A binder for this site must cover the nonpolar side chains of a helical surface while accommodating the lysines, acids and amides scattered among them. The target is a DUF1016 N-terminal domain-containing protein from Plebeiobacterium sediminum, and the binder is a nanobody. Every structure and every effect on binding described here is computed, not measured.

Target sequence: MKRTQIKAVLSANKEVILLYWEIGKELYEKQENEGWGNSVVDSLEKDLIAEFPDLKGFSRRNLFYMKGFYSFYQSDFEKVQQLVAQIPWGHNILIYSKSNSIDEALFYLSETIENNWSRSILDM

Starting nanobody: QVQLQESGGGLVQAGGSLRLSCAVSGIPSNRIYLYWYRQAPGKQRELVAIILRKGVTFYADSAKGRFTISRDNTKNTVYLQMDNLKPEDTAVYYCNALRRGRDYWGQGTQVTVSS

Structure prediction before any mutation:
């Protein structure tokens, strides 16, 4: 019972993190290719709500976090993909926001995973 | 200075096993994040496995259930045990470490799996 519940939670978080990566990629690429501001975010927000009405987290603010997530890692995502998928979205936001390099992000990711760091410890 | 040296590659028949070694010098192996990558001819390099400083491990989907990454601190060496090998596992295998913003790579070791 407990192992099945743990696997379900981990699977759901991994899929959410990977979905947010793909959304961030879409937002980043449209901004780079078309020079769009907030109207691309608004259009994608409507499409996502229509496609995934049961999912929460598609606010304008969170969509900007997803773009920042993609923008920070880009081609380096392969090095951290397995790690970012293990931790909650809020932790991921803090890590990429406070890191100045892939090396710093990897440090925060690995320490969070290996030591079960709370968001409060990360924010320090 | 960090140096990595792979060994243990070779020719093996499908279904067989190999153990790759990555000898680490210049730093204790439990103070770095070590990756195994592989690259087949004409293909992009792909991640195979990761071992973190305290020993937590992660695997690519293609490696799960067949490959095991481990570390022997007394020999300062990281291993990749590869079981149930398939022809599509044929590639040059590289160990890689990231430290202070720098990537360190070994020379690579060829693994060839014959059908």
């Amino acid at each position: 019972m407990k192992r099945t519940q743990i696997k379900a939670v981990l699977s759901a978080n991994k899929e959410v993190i990977l979905l947010y990566w793909e959304i961030g990629k879409e937002l980043y690429e449209k901004q780079e290719n078309e020079g769009w501001g907030n109207s691309v975010v608004d259009s994608l927000e409507k499409d996502l709500i229509a496609e995934f009405p049961d999912l929460k987290g598609f606010s304008r603010r969170n969509l900007f976090y997803m773009k920042g997530f993609y923008s920070f890692y880009q081609s380096d995502f392969e090095k951290v993909q397995q790690l970012v998928a293990q931790i909650p979205w809020g932790h991921n936001i803090l890590i990429y926001s406070k890191s100045n390099s892939i090396d710093e992000a990897l440090f925060y990711l690995s320490e969070t995973i290996e030591n079960n760091w709370s968001r409060s410890i990360l924010d320090m | 200075q960090v140096q990595l040296q792979e060994s243990g590659g070779g020719l093996v028949q499908a279904g067989g096993s190999l153990r790759l070694s990555c000898a680490v010098s210049g730093i204790p192996s439990n103070r770095i994040y070590l990756y195994w990558y592989r690259q087949a001819p004409g293909k992009q390099r792909e991640l195979v496995a990761i071992i973190l400083r305290k020993g937590v491990t992660f695997y690519a989907d293609s490696a799960k259930g067949r490959f095991t990454i481990s570390r022997d601190n007394t020999k300062n060496t990281v291993y990749l045990q590869m079981d149930n090998l398939k022809p599509e596992d044929t590639a040059v295998y590289y160990c890689n470490a990231l430290r202070r913003g720098r990537d360190y790579w070994g020379q690579g070791t060829q693994v060839t799996v014959s059908s």

Numbering runs sequentially along each chain, not by an antibody scheme. Target residues are labelled as such, and all others are the binder's. Each variant is made from the best design so far, and its edits are carried forward only where stated.

## Variant 1

Tyr33 to Ser changes a CDR1 residue resting on target Leu106 and Ser110. Set against the starting design, the variant is predicted to bind less well. No reliable pose emerges, but serine is probably too small and polar to cover the leucine.

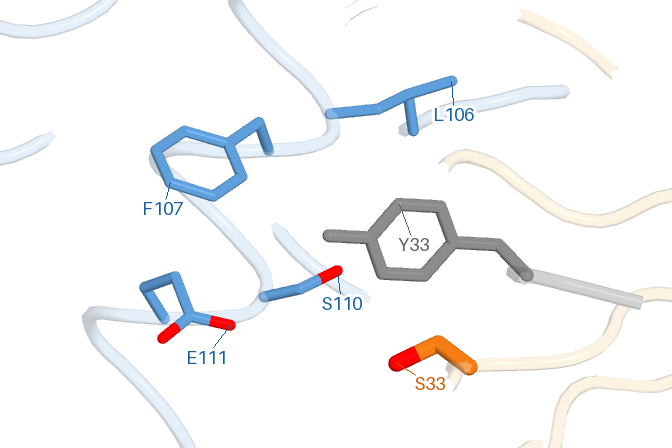
Tyr33 to Ser near target Leu106 and Ser110, with the old side chain gray, the new one orange and target residues blue. Throughout, dashed lines are the polar contacts of just the one model drawn; the text follows the consensus of the predictions, so the two can differ.

## Variant 2

Phe58 to Arg replaces a CDR2 ring lying against target Gln82, Leu83, Gln86 and Ile113. The variant is expected to bind far less avidly than the starting design. Its placement is uncertain; a charge may be costly on this partly nonpolar patch.

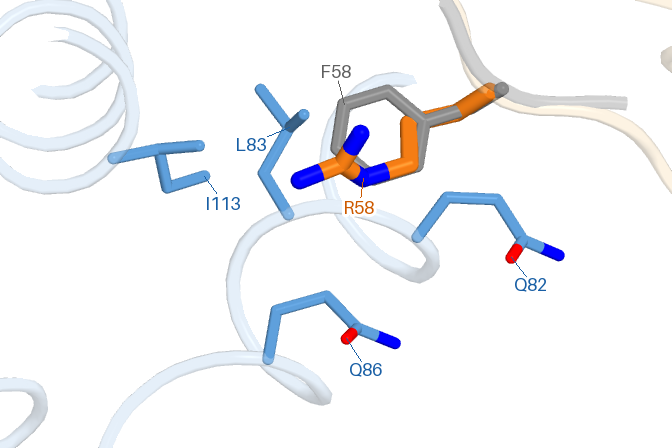
Phe58 to Arg near target Gln82, Leu83, Gln86 and Ile113.

## Variant 3

Tyr35 to Trp alters a CDR1 contact with target Lys79. According to the prediction, the variant binds better than the starting design, and the edit is kept. The indole retains that contact, hydrogen-bonds to the lysine's backbone and reaches target Leu106. Its broader ring and NH donor plausibly both help.

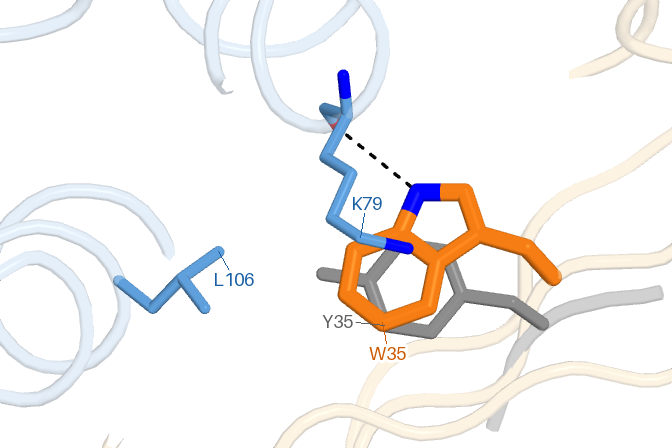
Tyr35 to Trp near target Lys79 and Leu106.

## Variant 4

Trp35 to Arg exchanges the indole that spans target Lys79 and Leu106. Predicted binding drops sharply. The variant finds no dependable pose, perhaps because arginine gives up ring packing and brings positive charge near the lysine.

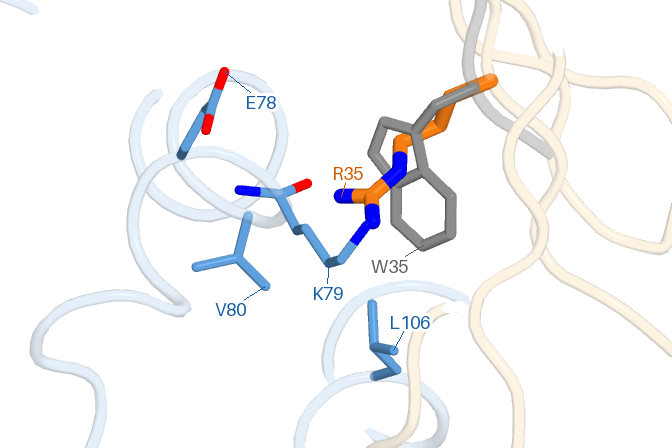
Trp35 to Arg, laid onto the earlier design's pose, near target Glu78, Lys79, Val80 and Leu106.

## Variant 5

Lys54 to Asn changes a CDR2 residue that forms a salt bridge with target Glu111, hydrogen-bonds to target Asn115, and meets target Glu114 through packing and a backbone hydrogen bond. In predicted binding, the edit makes the binder inferior to the best design so far. Asparagine only hydrogen-bonds to target Glu114, and packing thins elsewhere. This acidic patch seems to want lysine's charge and reach.

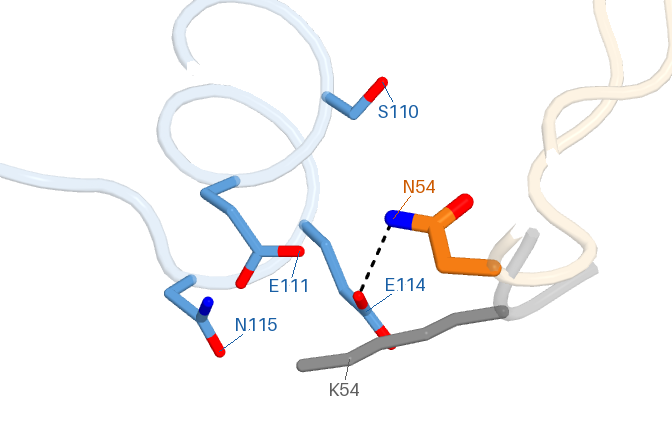
Lys54 to Asn near target Glu111, Glu114 and Asn115.

## Variant 6

Ile50 to Val and Arg53 to Tyr come together in CDR2. The isoleucine leans on target Gln82, and the arginine pairs with target Glu111. Computed affinity decreases relative to the best design so far. Valine just grazes target Leu83, and tyrosine skims target Ser110 and Glu114. Both original contacts are gone, so neither edit can be singled out.

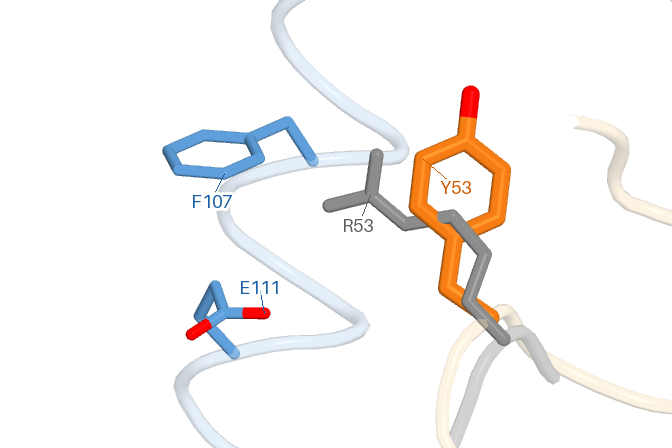
Arg53 to Tyr near target Phe107 and Glu111.

## Variant 7

Asn96 to Ala edits a CDR3 residue that hydrogen-bonds to target Lys79. Against the best design so far, modelled binding is inferior. Alanine makes no lasting contact, suggesting that the lysine benefits from an acceptor here.

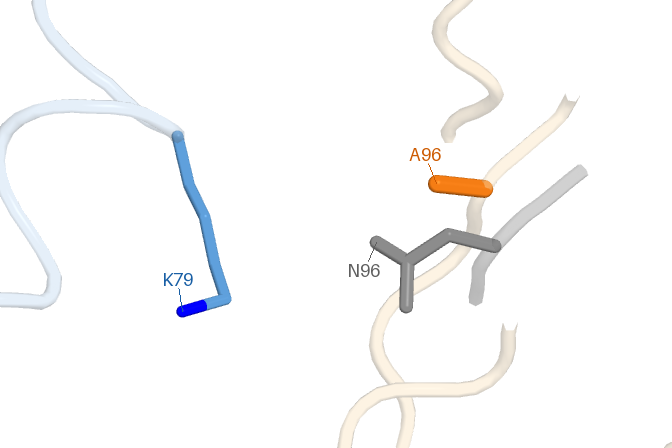
Asn96 to Ala near target Lys79.

## Variant 8

Tyr33 to Asp is paired with Leu98 to Ile. The tyrosine covers target Leu106 and Ser110, while the CDR3 leucine touches target Lys79 and Ile102. The variant is expected to bind much less avidly than the best design so far. No trustworthy pose results. A carboxylate against the target's leucine is a plausible cause, though the change in branching at 98 may contribute.

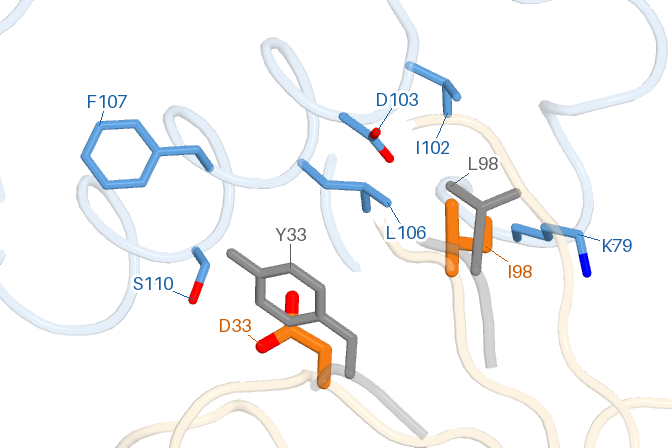
Tyr33 to Asp and Leu98 to Ile near target Lys79, Ile102, Leu106 and Ser110.

## Variant 9

Leu52 to Tyr changes a CDR2 residue nestled among target Leu83, Ser110 and Glu114. The prediction has it binding far worse than the best design so far. Tyrosine contacts target Leu83 and Leu106 and hydrogen-bonds to the backbone of target Lys79. Meanwhile, Lys54 loses its hydrogen bonds to target Glu114 and Asn115, and Val56 its packing on that glutamate. The larger ring probably displaces the loop, costing more than it adds.

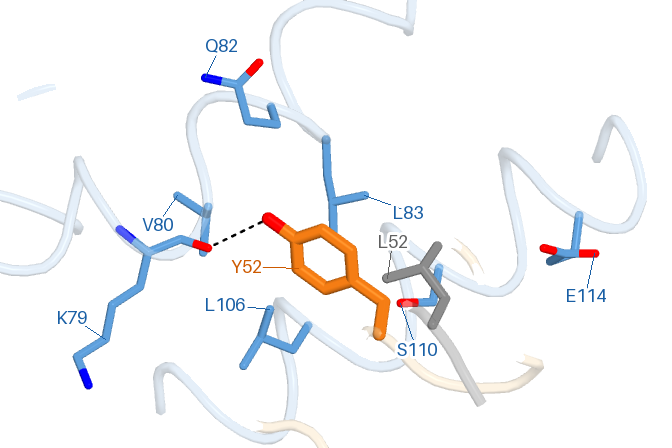
Leu52 to Tyr near target Lys79, Leu83, Leu106 and Glu114.

## Variant 10

Tyr33 to Phe and Asn96 to His alter the ring on target Leu106 and Ser110 and the amide bonded to target Lys79. Expected binding goes down steeply. With two edits and no credible pose, the contacts cannot explain the loss.

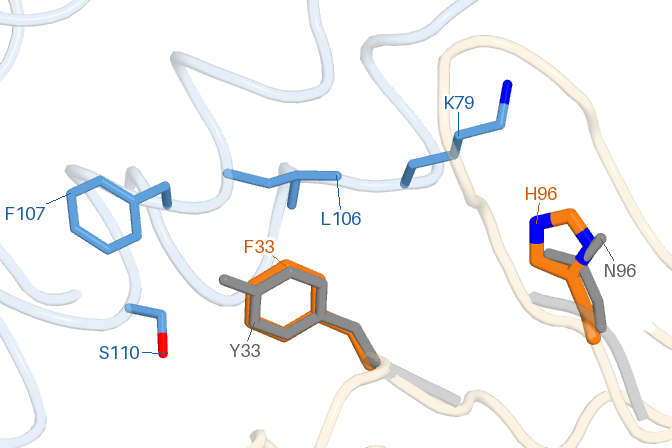
Tyr33 to Phe and Asn96 to His near target Lys79, Leu106 and Ser110.

## Variant 11

Tyr33 to Met accompanies Gly55 to Lys. The tyrosine sits on target Leu106 and Ser110, and the CDR2 glycine brushes target Glu114. In predicted binding, the pair leaves the binder on par with the best design so far. Methionine touches target Leu83 and Leu106, and Lys55 bonds to target Glu114 through a backbone hydrogen bond. Position 33 may not need a ring, although the two effects could offset each other.

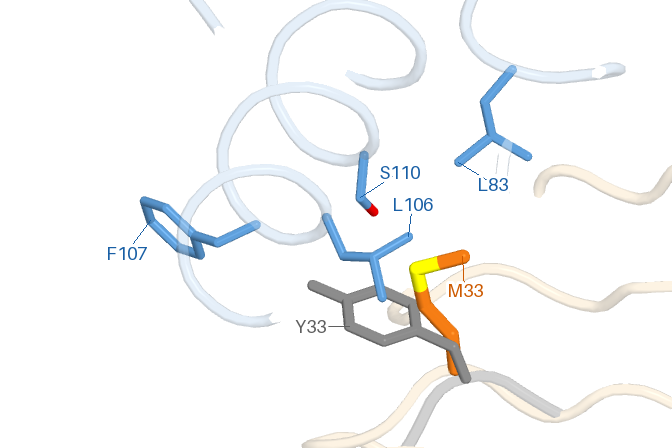
Tyr33 to Met near target Leu83, Leu106 and Ser110.

## Variant 12

Lys54 to Tyr replaces the side chain engaging target Glu111, Glu114 and Asn115. Predicted affinity falls below that of the best design so far. Tyrosine preserves the packing and backbone hydrogen bond at target Glu114 but loses the other two partners. As with asparagine, the missing charge is a likely reason.

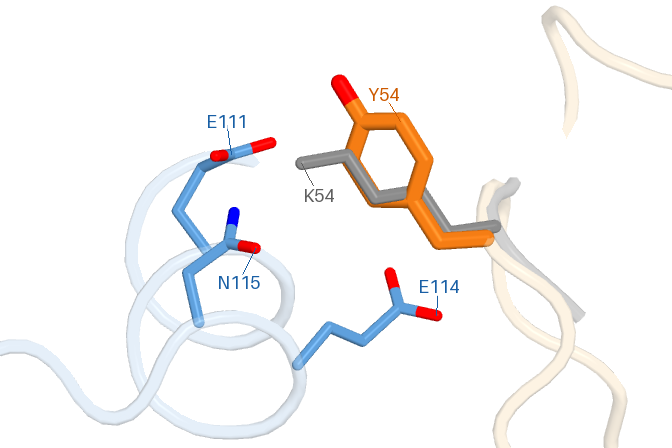
Lys54 to Tyr near target Glu111, Glu114 and Asn115.

## Variant 13

Asn96 to Leu and Leu98 to Trp change the hydrogen bond to target Lys79 and the packing on target Lys79 and Ile102. Compared with the best design so far, computed binding is weaker. Tryptophan adds contact with target Leu106 and a hydrogen bond to target Asp103, but Leu96 has no steady partner and Trp35 loses target Leu106. The missing acceptor, crowding between the indoles, or both could be responsible.

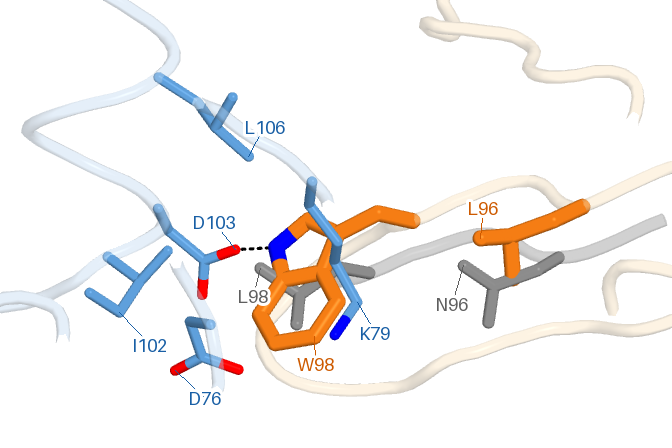
Asn96 to Leu and Leu98 to Trp near target Lys79, Ile102, Asp103 and Leu106.

## Variant 14

Tyr33 to Ile revisits the contact with target Leu106 and Ser110. The variant is predicted to bind more avidly than the best design so far, and the edit is carried forward. Isoleucine stays on the leucine, Leu52 reaches target Ile113, and Val56 gains a backbone hydrogen bond to target Glu114. A compact nonpolar side chain may cover the leucine while letting CDR2 settle.

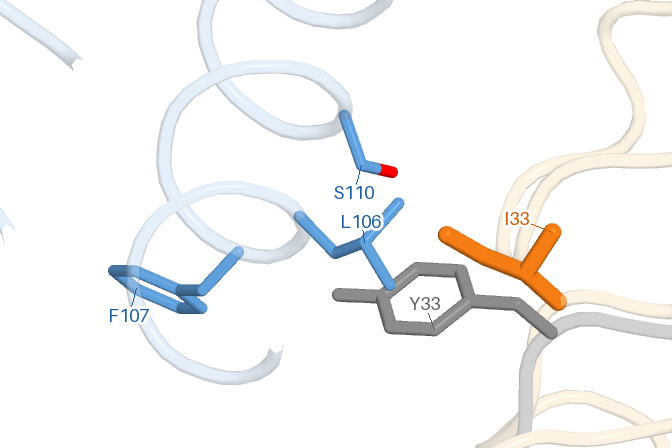
Tyr33 to Ile near target Leu106, Phe107 and Ser110.

## Variant 15

Asn96 to Thr swaps the amide that bonds to target Lys79. According to the prediction, it binds about as well as the best design so far. Threonine keeps the hydrogen bond and also packs against the lysine, so a small hydroxyl apparently serves too. Asparagine stays.

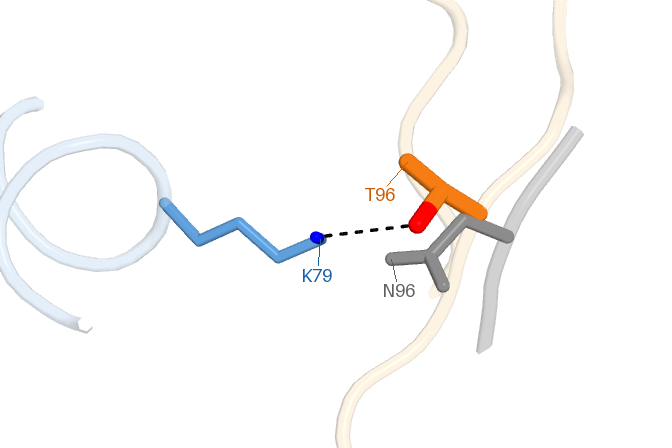
Asn96 to Thr near target Lys79.

## Variant 16

Arg53 to Pro comes with Phe58 to Ile. The arginine forms a salt bridge with target Glu111, and the ring contacts target Gln82, Leu83, Gln86 and Ile113. Modelled binding goes up, and both edits are kept. Proline makes only glancing contact, and Ile58 rests on target Gln86. Lys54 takes over target Glu111, Ile50 moves onto target Leu83, and Leu98 meets target Leu106. Proline may steady the loop, or isoleucine may allow closer seating; their contributions cannot be separated.

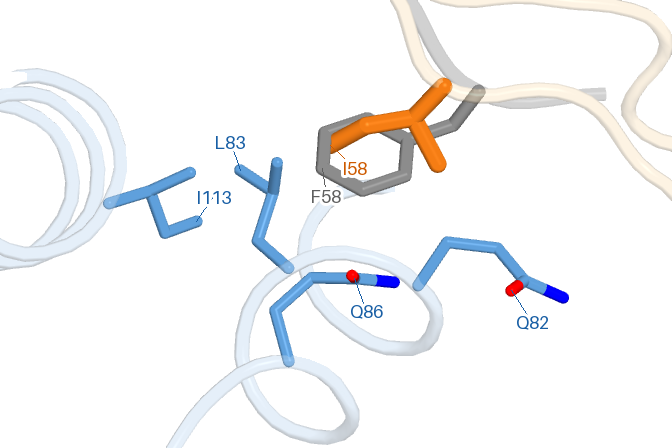
Phe58 to Ile near target Gln82, Leu83, Gln86 and Ile113.

## Variant 17

Arg100 to Lys edits a CDR3 residue with a backbone hydrogen bond to target Asp103. The binder is expected to be on par with the best design so far. The bond persists, presumably because it does not depend on which basic side chain is present. Arginine stays.

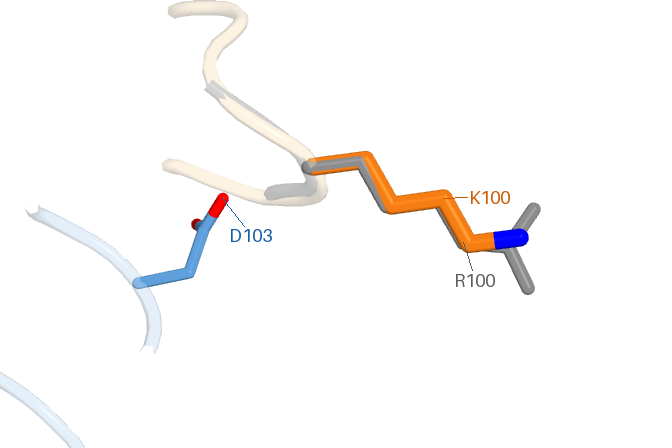
Arg100 to Lys near target Asp103.

## What this target wants

The best design overall is variant 16, carrying Tyr33 to Ile, Tyr35 to Trp, Arg53 to Pro and Phe58 to Ile. It is predicted to bind far better than the start, with moderate confidence in the modelled interface.

Final nanobody: QVQLQESGGGLVQAGGSLRLSCAVSGIPSNRIILWWYRQAPGKQRELVAIILPKGVTIYADSAKGRFTISRDNTKNTVYLQMDNLKPEDTAVYYCNALRRGRDYWGQGTQVTVSS

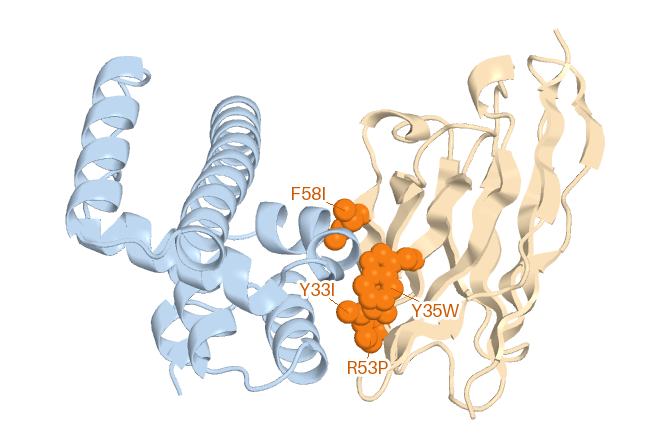
The final complex, with the target pale blue, the binder pale orange and side chains that differ from the start as orange spheres.

The predictions favor a nonpolar center. Ile33, Trp35 and Leu98 gather around target Leu106, with the indole also bonding to the backbone of target Lys79. Ile50 and Leu52 cover target Leu83 and Ile113. Pro53 and Ile58 are supported only as a pair.

Around that center, they favor matched polar partners: lysine at 54 for target Glu111, Glu114 and Asn115, and a small acceptor, asparagine or threonine, at 96 for target Lys79, which also pairs with the binder's Asp103. Backbone hydrogen bonds tie positions 54 to 56 to target Glu114, and 100 and 101 to target Asp103. Framework Arg45 and Asp61 form salt bridges with target Glu78 and Lys14, though neither is tested by an edit.

The predictions argue against serine at 33, arginine at 35 or 58, a bulky tyrosine at 52, a neutral residue at 54, and loss of the acceptor at 96.